Mutating a minibinder against a kinesin light chain-like protein

The target is a kinesin light chain-like protein from Astrocoeniina.

Target sequence: MGDLKKAKHCHERALDVRLEKLGPEHVNVAVSYNNLGLVHQHQGDLKQAKDYHERALDVRLKKLEPEHVDVPSSYNNLGTVHEQLGDLKQAKDCHERALDVRLKKLGPEHVDVPISYNNLGVVHKQLAG

Starting binder sequence: MLSKEEIKELLEMLVEGRKIFWDYFNEEIAEDSGGSSEEAKEFYSKEIERFRENVEYFKKLLK

Structure prediction before any mutation:
Amino acid sequence: MGDLKKAKHCHERALDVRLEKLGPEHVNVAVSYNNLGLVHQHQGDLKQAKDYHERALDVRLKKLEPEHVDVPSSYNNLGTVHEQLGDLKQAKDCHERALDVRLKKLGPEHVDVPISYNNLGVVHKQLAG
Amino acid sequence: MLSKEEIKELLEMLVEGRKIFWDYFNEEIAEDSGGSSEEAKEFYSKEIERFRENVEYFKKLLK
């Protein structure tokens, strides 16, 4: 708890500085949103984590090429939060989008592609249960 | 629910993916060729076990 609270505070300060210096749609602000999303996930604050991962994804979709590696990373993170919230259809959609981007950019034999199939396997098992 | 055809397709991708991931783990991570952290090795080991569990699950559904 103490280390997570300190990490959250540091990421919040970094976000504040980046927003002030770079503006809300800079790719480095998306990095701060992603980091805060992960911290909130570890703390169990799933609604806050979802909000931060959505903000990170939104900036990345606007500012990065559609097939940039950070785009499927954001979809994966958002998908994982949706799984934790029980939003399994949204989790499936997120992981399918990550898979689509990874297939187009990296090809079917890149090591990141199987990770997306594994995530989809988990979601499909949860949807069946 | 996935159809039997969709389960078969997913299973094929998981089996192929397990092979790719296993080869990557052995060549890049387990042999410590790049100085990988213990955290990275644990992550990849857990992911390989997830592949095993998924493959077993979907194989049962086809039978």

All structures and binding effects described here, however believable, are computed predictions and not measurements.

The first mutant changes the binder's second helix: E to S at position 47, E to H at 53 and Y to L at 57. E47 hydrogen-bonds to target N118 through both side chain and backbone, while Y57 rests against target K125 and E53 grazes it. By the score, the mutant is far inferior to the starting design, which remains the running best. No reliable bound arrangement emerges, perhaps because serine lacks glutamate's reach and leucine lacks a ring's broad face.

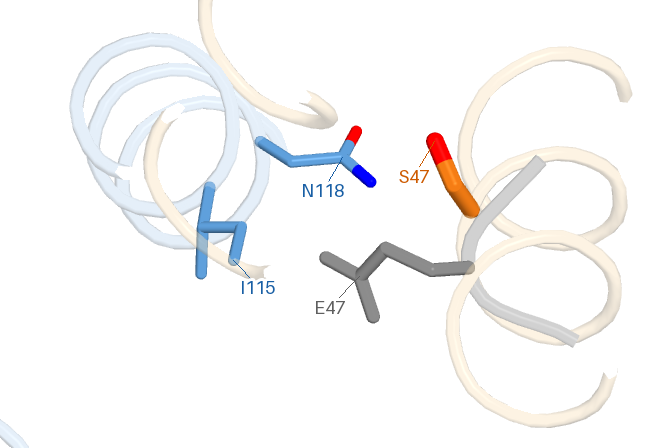
E to S at position 47, overlaid on the earlier pose near target I115 and N118, with the old side chain gray, the new one orange and target residues blue. In every panel, a dashed line is a polar contact in that particular model; a bond that most other predictions lack is treated as absent in the text.

The next mutations are L to V at position 2, L to A at 10 and I to V at 20. L2 contacts target H124, L10 skims target Y117, G121 and H124, and I20 meets target E109 and P114. The result is far inferior by the score, and its placement is uncertain. All three side chains shrink, which may loosen the packing.

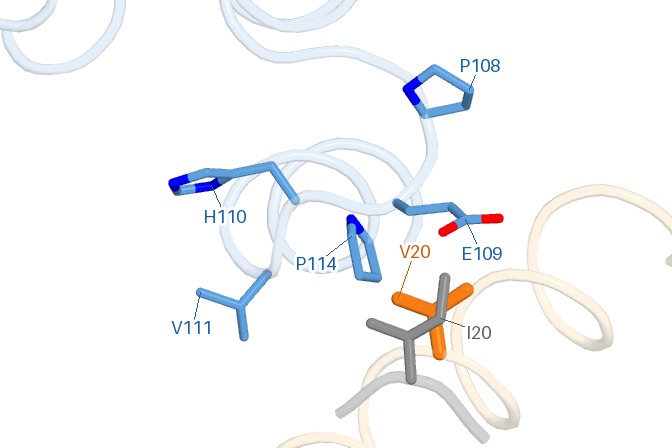
I to V at position 20, with target P108, E109, H110, V111 and P114.

Another mutant has L to E at position 10, F to L at 21 and R to Y at 50. Beside the light contacts of L10, these disturb F21, which covers target V111 and I115, and R50, which lies on target N118 and hydrogen-bonds to N119. It too is far inferior, with no dependable docking. A charge in place of a partly sheltered leucine could be costly.

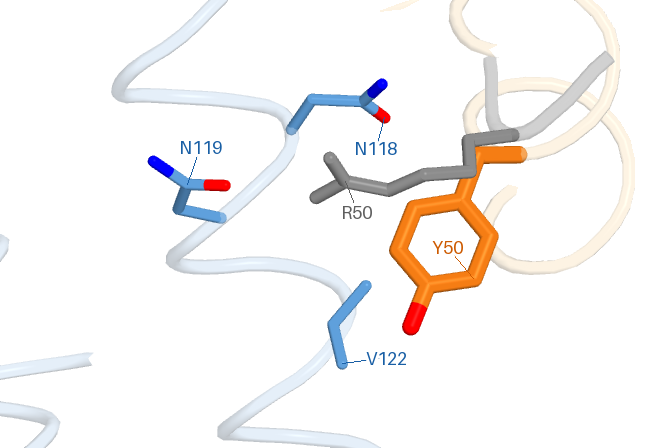
R to Y at position 50, overlaid on the earlier pose near target N118, N119 and V122.

L to F at position 14 comes with R to E at 50 and Y to Q at 57. The original residues touch target Y117, the N118 and N119 pair, and K125, respectively. The score marks this mutant as greatly inferior, and the model cannot place it confidently. Glutamate cannot donate a hydrogen bond as arginine does, though the other mutations may matter as much.

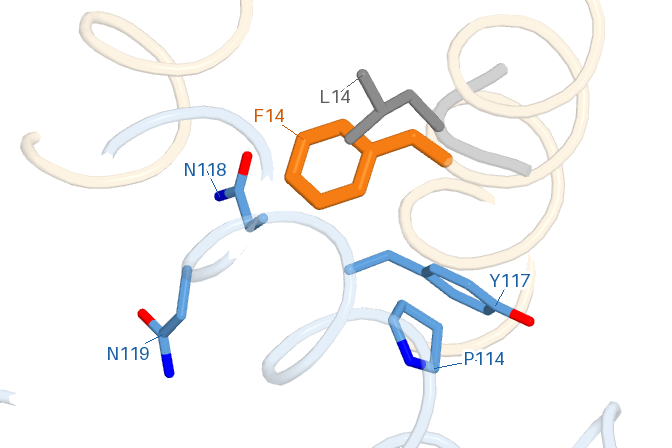
L to F at position 14, overlaid on the earlier pose near target P114, Y117, N118 and N119.

I to Y at position 20 and F to W at 21 enlarge neighbors that contact target E109 and P114, and V111 and I115, respectively. The pair is far inferior by the score. No trustworthy complex forms in the model, possibly because two larger rings crowd this end of the site.

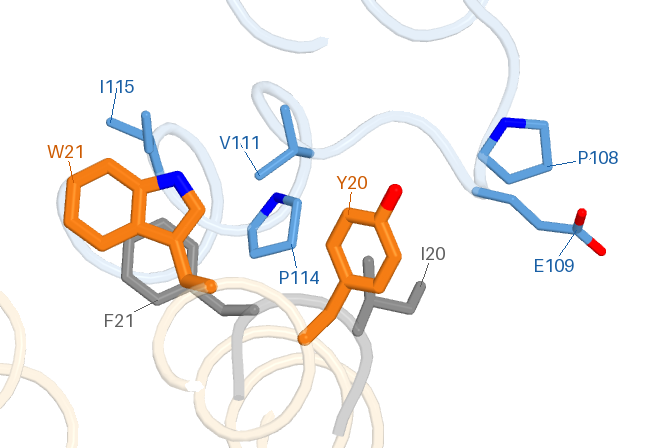
I to Y at position 20 and F to W at 21, with target P108, E109, V111, P114 and I115.

Next come M to F at position 13, F to L at 21 and R to L at 50. M13 leans on target Y117, F21 on V111 and I115, and R50 on N118 while bonding to N119. This mutant is inferior, though not drastically. F13 keeps target Y117, L21 trades I115 for P114, and binder F43 and E47 take up I115. L50 touches target N118 and V122 but cannot bond to N119, a loss the added packing may not repay.

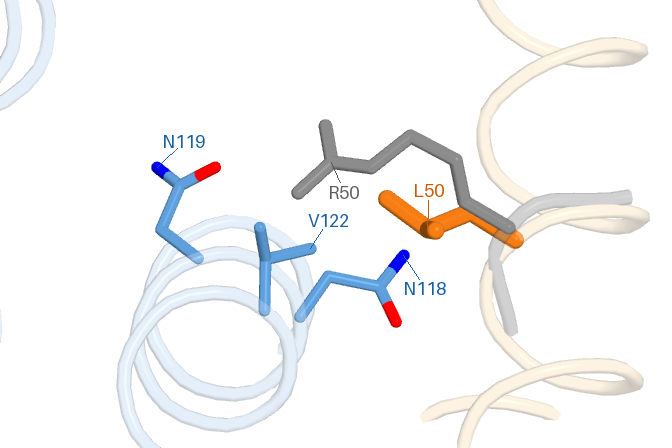
R to L at position 50, with target N118, N119 and V122.

L to Q at position 10 and E to Q at 47 replace a light contact near target H124 and a hydrogen-bonding partner of target N118. By the score the mutant is much inferior, and its binding mode is unresolved. Glutamine matches glutamate's length, so the lost charge may matter, or the fault may lie in making position 10 polar.

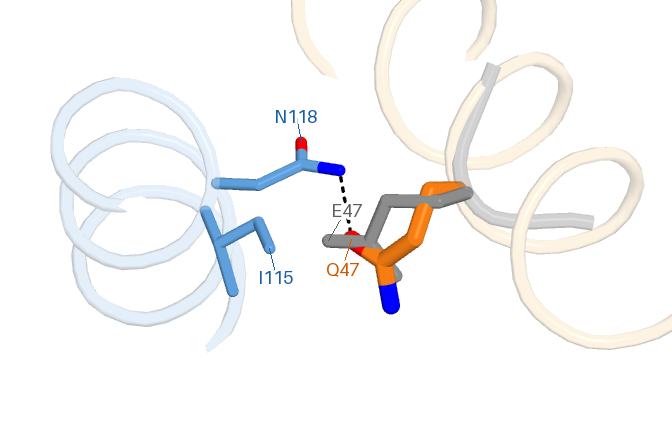
E to Q at position 47, with target I115 and N118.

E to A at position 47 removes the side chain that bonds to target N118, and F to Y at 58 alters a ring lying over target G121, H124 and K125. The combination is far inferior. Y58 bonds to the target backbone at G121 and K125 but packs only on G121. A47 makes no lasting contact, binder R50 loses target N118 and N119, and binder I20 leaves target P114. The new bonds seem a poor exchange for the polar network.

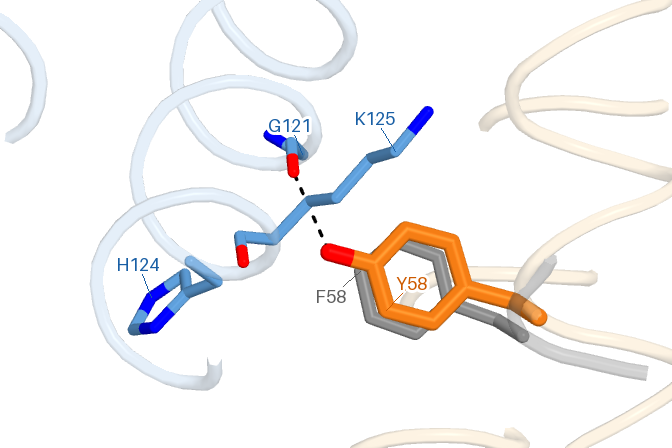
F to Y at position 58, with target G121, H124 and K125.

The following mutant has M to V at position 1, L to I at 14 and E to R at 53. M1 has no stable partner, L14 contacts target Y117, and E53 brushes target K125. It is inferior by a wide margin. I14 retains target Y117 and R53 makes no steady contact, but binder E47 and R50 both lose their hold on target N118. The mutated sites' own contacts do not explain this indirect loss.

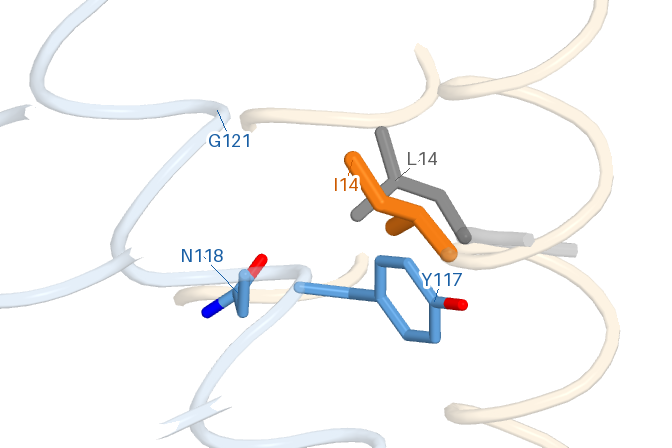
L to I at position 14, with target Y117, N118 and G121.

F to H at position 21 puts a polar ring where phenylalanine meets target V111 and I115, and E to D at 47 shortens the acid bonded to target N118. The score rates the mutant far inferior, and no convincing pose appears. Aspartate may fall short of its partner, but the two effects cannot be separated here.

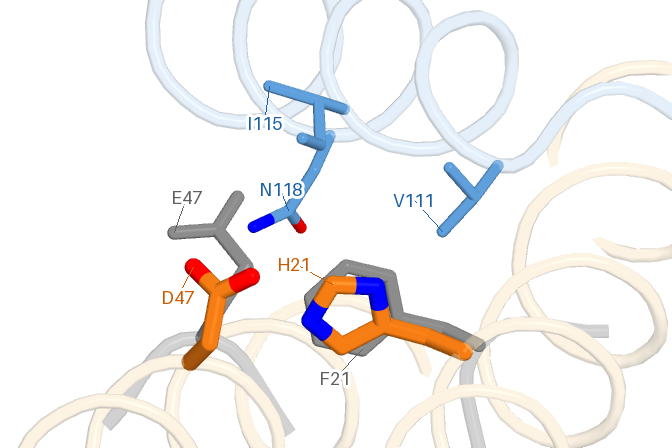
F to H at position 21 and E to D at 47, with target V111, I115 and N118.

E to D at position 47, again at the contact with target N118, is now paired with M to F at position 1, which has no steady partner. This mutant is plainly inferior to the running best. F1 finds no partner either, and D47 keeps only its backbone bond. Binder R50 also slips off target N118, and binder F58 off H124. Charge alone seems insufficient at position 47 without glutamate's length.

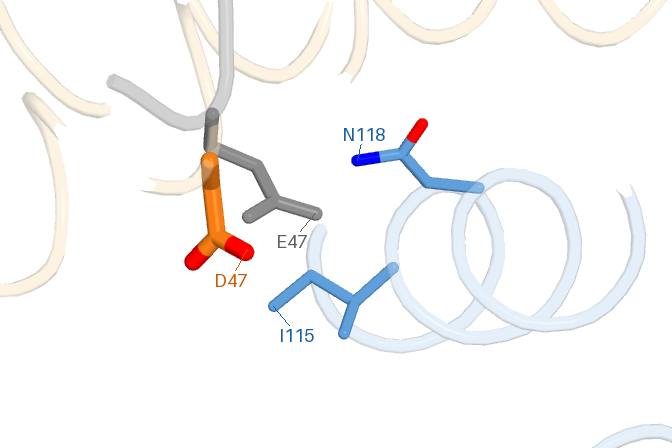
E to D at position 47, with target I115 and N118.

M to Q at position 13, E to P at 47 and E to K at 53 alter contacts with target Y117, N118 and, faintly, K125. The outcome is far inferior by the score, with the binder's location in doubt. Proline is a likely cause, since it distorts helices and has no polar side chain.

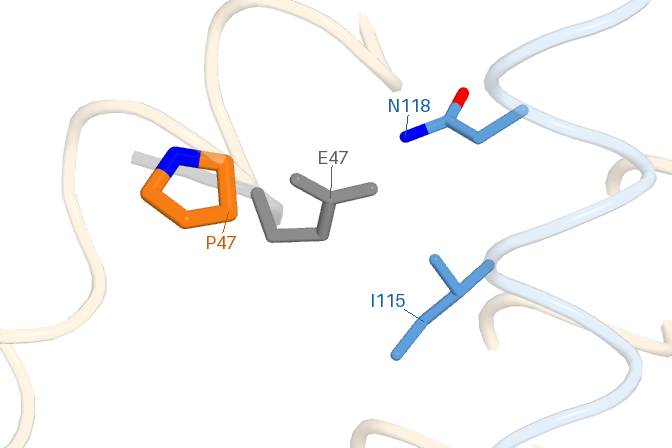
E to P at position 47, overlaid on the earlier pose near target I115 and N118.

E to G at position 47 strips away a side chain bonded to target N118, while F to M at 58 removes the ring over target G121, H124 and K125. This pair is also far inferior and yields no reliable pose. Glycine may weaken the helix just as two contacts along it are disturbed.

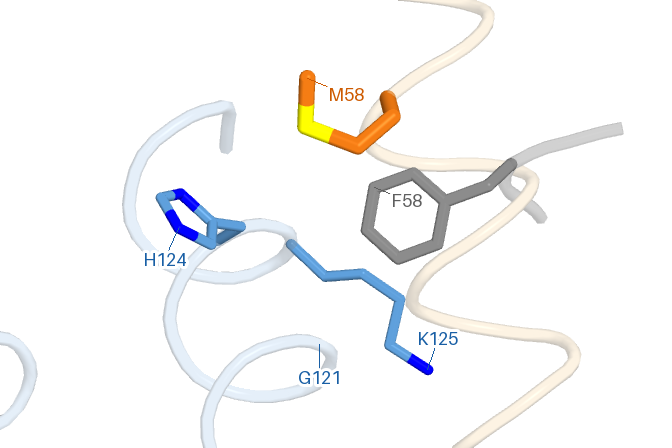
F to M at position 58, overlaid on the earlier pose near target G121, H124 and K125.

A further mutant combines R to I at position 50, F to L at 51 and E to W at 53. R50 engages target N118 and N119, F51 sits against target P114 and N118, and E53 hardly reaches target K125. By the score it is greatly inferior. Docking is uncertain, plausibly because a hydrogen-bond donor and a broad ring vanish together from the center of the site.

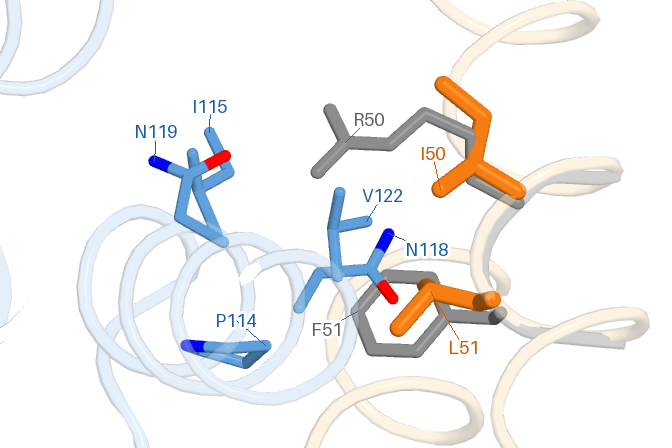
R to I at position 50 and F to L at 51, overlaid on the earlier pose near target P114, I115, N118, N119 and V122.

F to Y at position 21, N to S at 54 and F to M at 58 come next. F21 covers target V111 and I115, and F58 covers G121, H124 and K125. N54 lies on target G121 and bonds to K125 and to both the backbone and side chain of N118. The mutant is far inferior and cannot be placed with confidence. Serine is probably too small to reproduce that set of bonds.

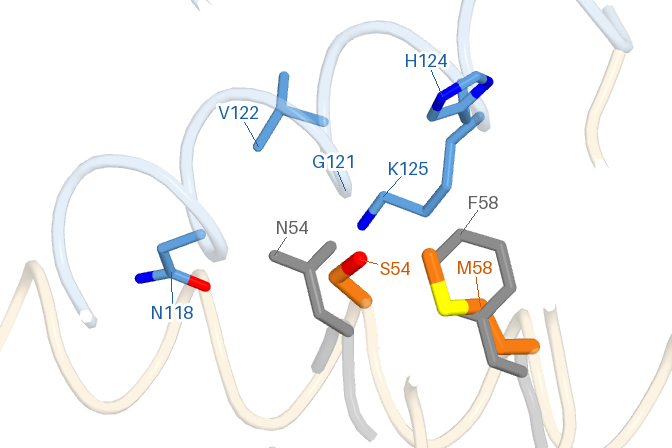
N to S at position 54 and F to M at 58, overlaid on the earlier pose near target N118, G121, V122, H124 and K125.

Y to L at position 24, E to Y at 47 and E to Q at 53 change residues that touch target V111, bond to N118 and graze K125, respectively. The score finds this mutant far inferior. L24 and Q53 keep the old contacts, while Y47 packs against target P114 and N118 with only the backbone bond left. Despite some new packing elsewhere, binder F51 loses those same two target residues, suggesting that the tyrosine displaces it.

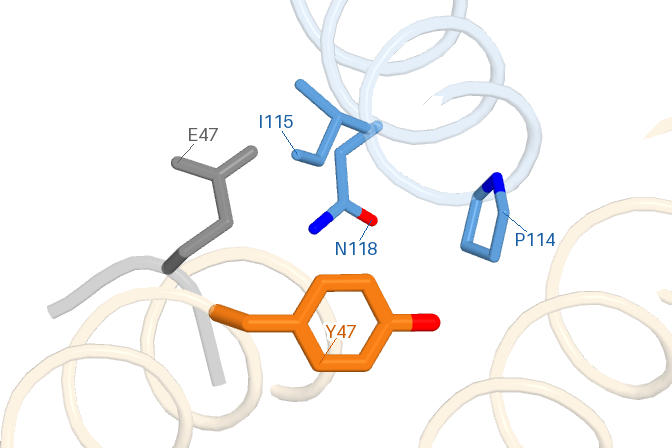
E to Y at position 47, with target P114, I115 and N118.

R to K at position 50 and Y to F at 57 replace a residue engaging target N118 and N119 and a ring resting on target K125. The mutant is superior by the score and becomes the running best. K50 preserves both contacts and adds target V122, while F57 keeps K125 and adds A128. Binder F43 now reaches target I115, and the backbone of binder F51 bonds to target N118. Keeping the donor and the ring while extending nonpolar contact probably helps, though neither mutation is tested alone.

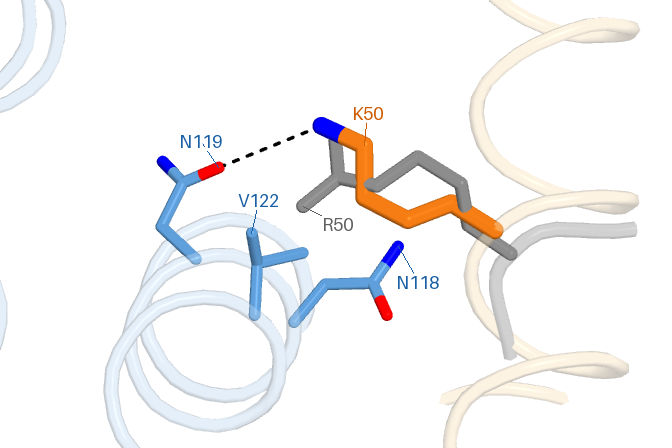
R to K at position 50, with target N118, N119 and V122.

With K50 and F57 carried forward, the next mutant adds L to W at position 2, F to M at 21 and F to W at 58. L2 touches target H124, F21 touches V111 and I115, and F58 spans G121, H124 and K125. It is inferior to the running best. W2 keeps target H124, M21 shifts from I115 to P114, and W58 swaps packing on G121 for a bond to its backbone. Binder M1 and F57 lose contact with target A128, perhaps pushed away by the bulky tryptophans.

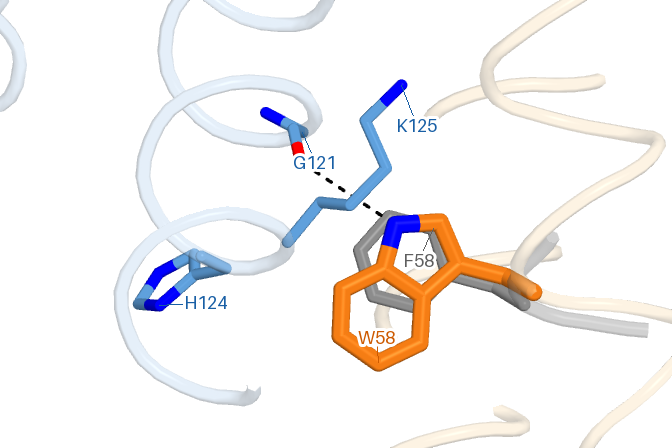
F to W at position 58, with target G121, H124 and K125.

Also made on the running best are M to H at position 13, F to T at 21 and E to N at 39. M13 contacts target Y117, F21 contacts V111 and I115, and E39 has no stable partner. By the score this mutant is superior, and all three mutations are kept. H13 stays on target Y117, T21 only skims V111 and P114, N39 makes no steady contact, and binder E47 gains packing on target I115. These contacts do not readily explain the gain, but they suggest that a ring at position 21 is dispensable.

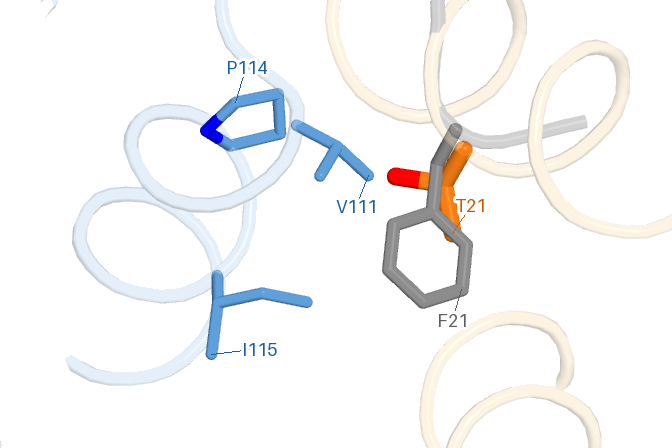
F to T at position 21, with target V111, P114 and I115.

This mutant, carrying H13, T21, N39, K50 and F57, is the best overall. It is far superior to the start by the score, and its interface is confidently predicted.

Final binder sequence: MLSKEEIKELLEHLVEGRKITWDYFNEEIAEDSGGSSENAKEFYSKEIEKFRENVEFFKKLLK

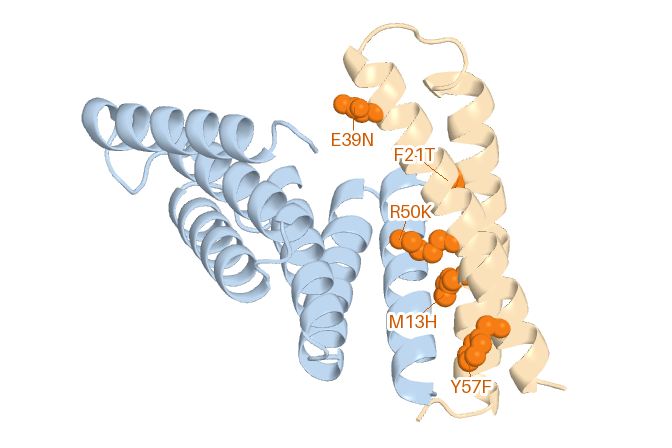
The whole final complex, with the target pale blue, the binder pale orange and side chains that differ from the start as orange spheres.

The predictions favor a binder that surrounds target N118 with hydrogen bonds. Binder E47 and N54 supply them through their side chains, F51 adds a ring and a backbone bond, and K50 offers a long, flexible donor to target N119 while packing on V122. Every mutant that replaces E47 is inferior, as is every one with neither arginine nor lysine at 50, although all carry other mutations too.

Around this center, the predictions favor close, mostly nonpolar packing. Binder F57 and F58 cover target G121, H124, K125 and A128, and binder L2 and L10 add contact with H124. Binder H13 and L14 meet target Y117, while binder I20, Y24 and F43 meet target P114, V111 and I115, respectively. Position 21 can be small. The changes to avoid, judging from these combined mutations, are shortening or neutralizing E47, shrinking F51 or N54, making position 10 polar, adding bulk at 20 and 21, and giving up the phenyl rings at 57 and 58.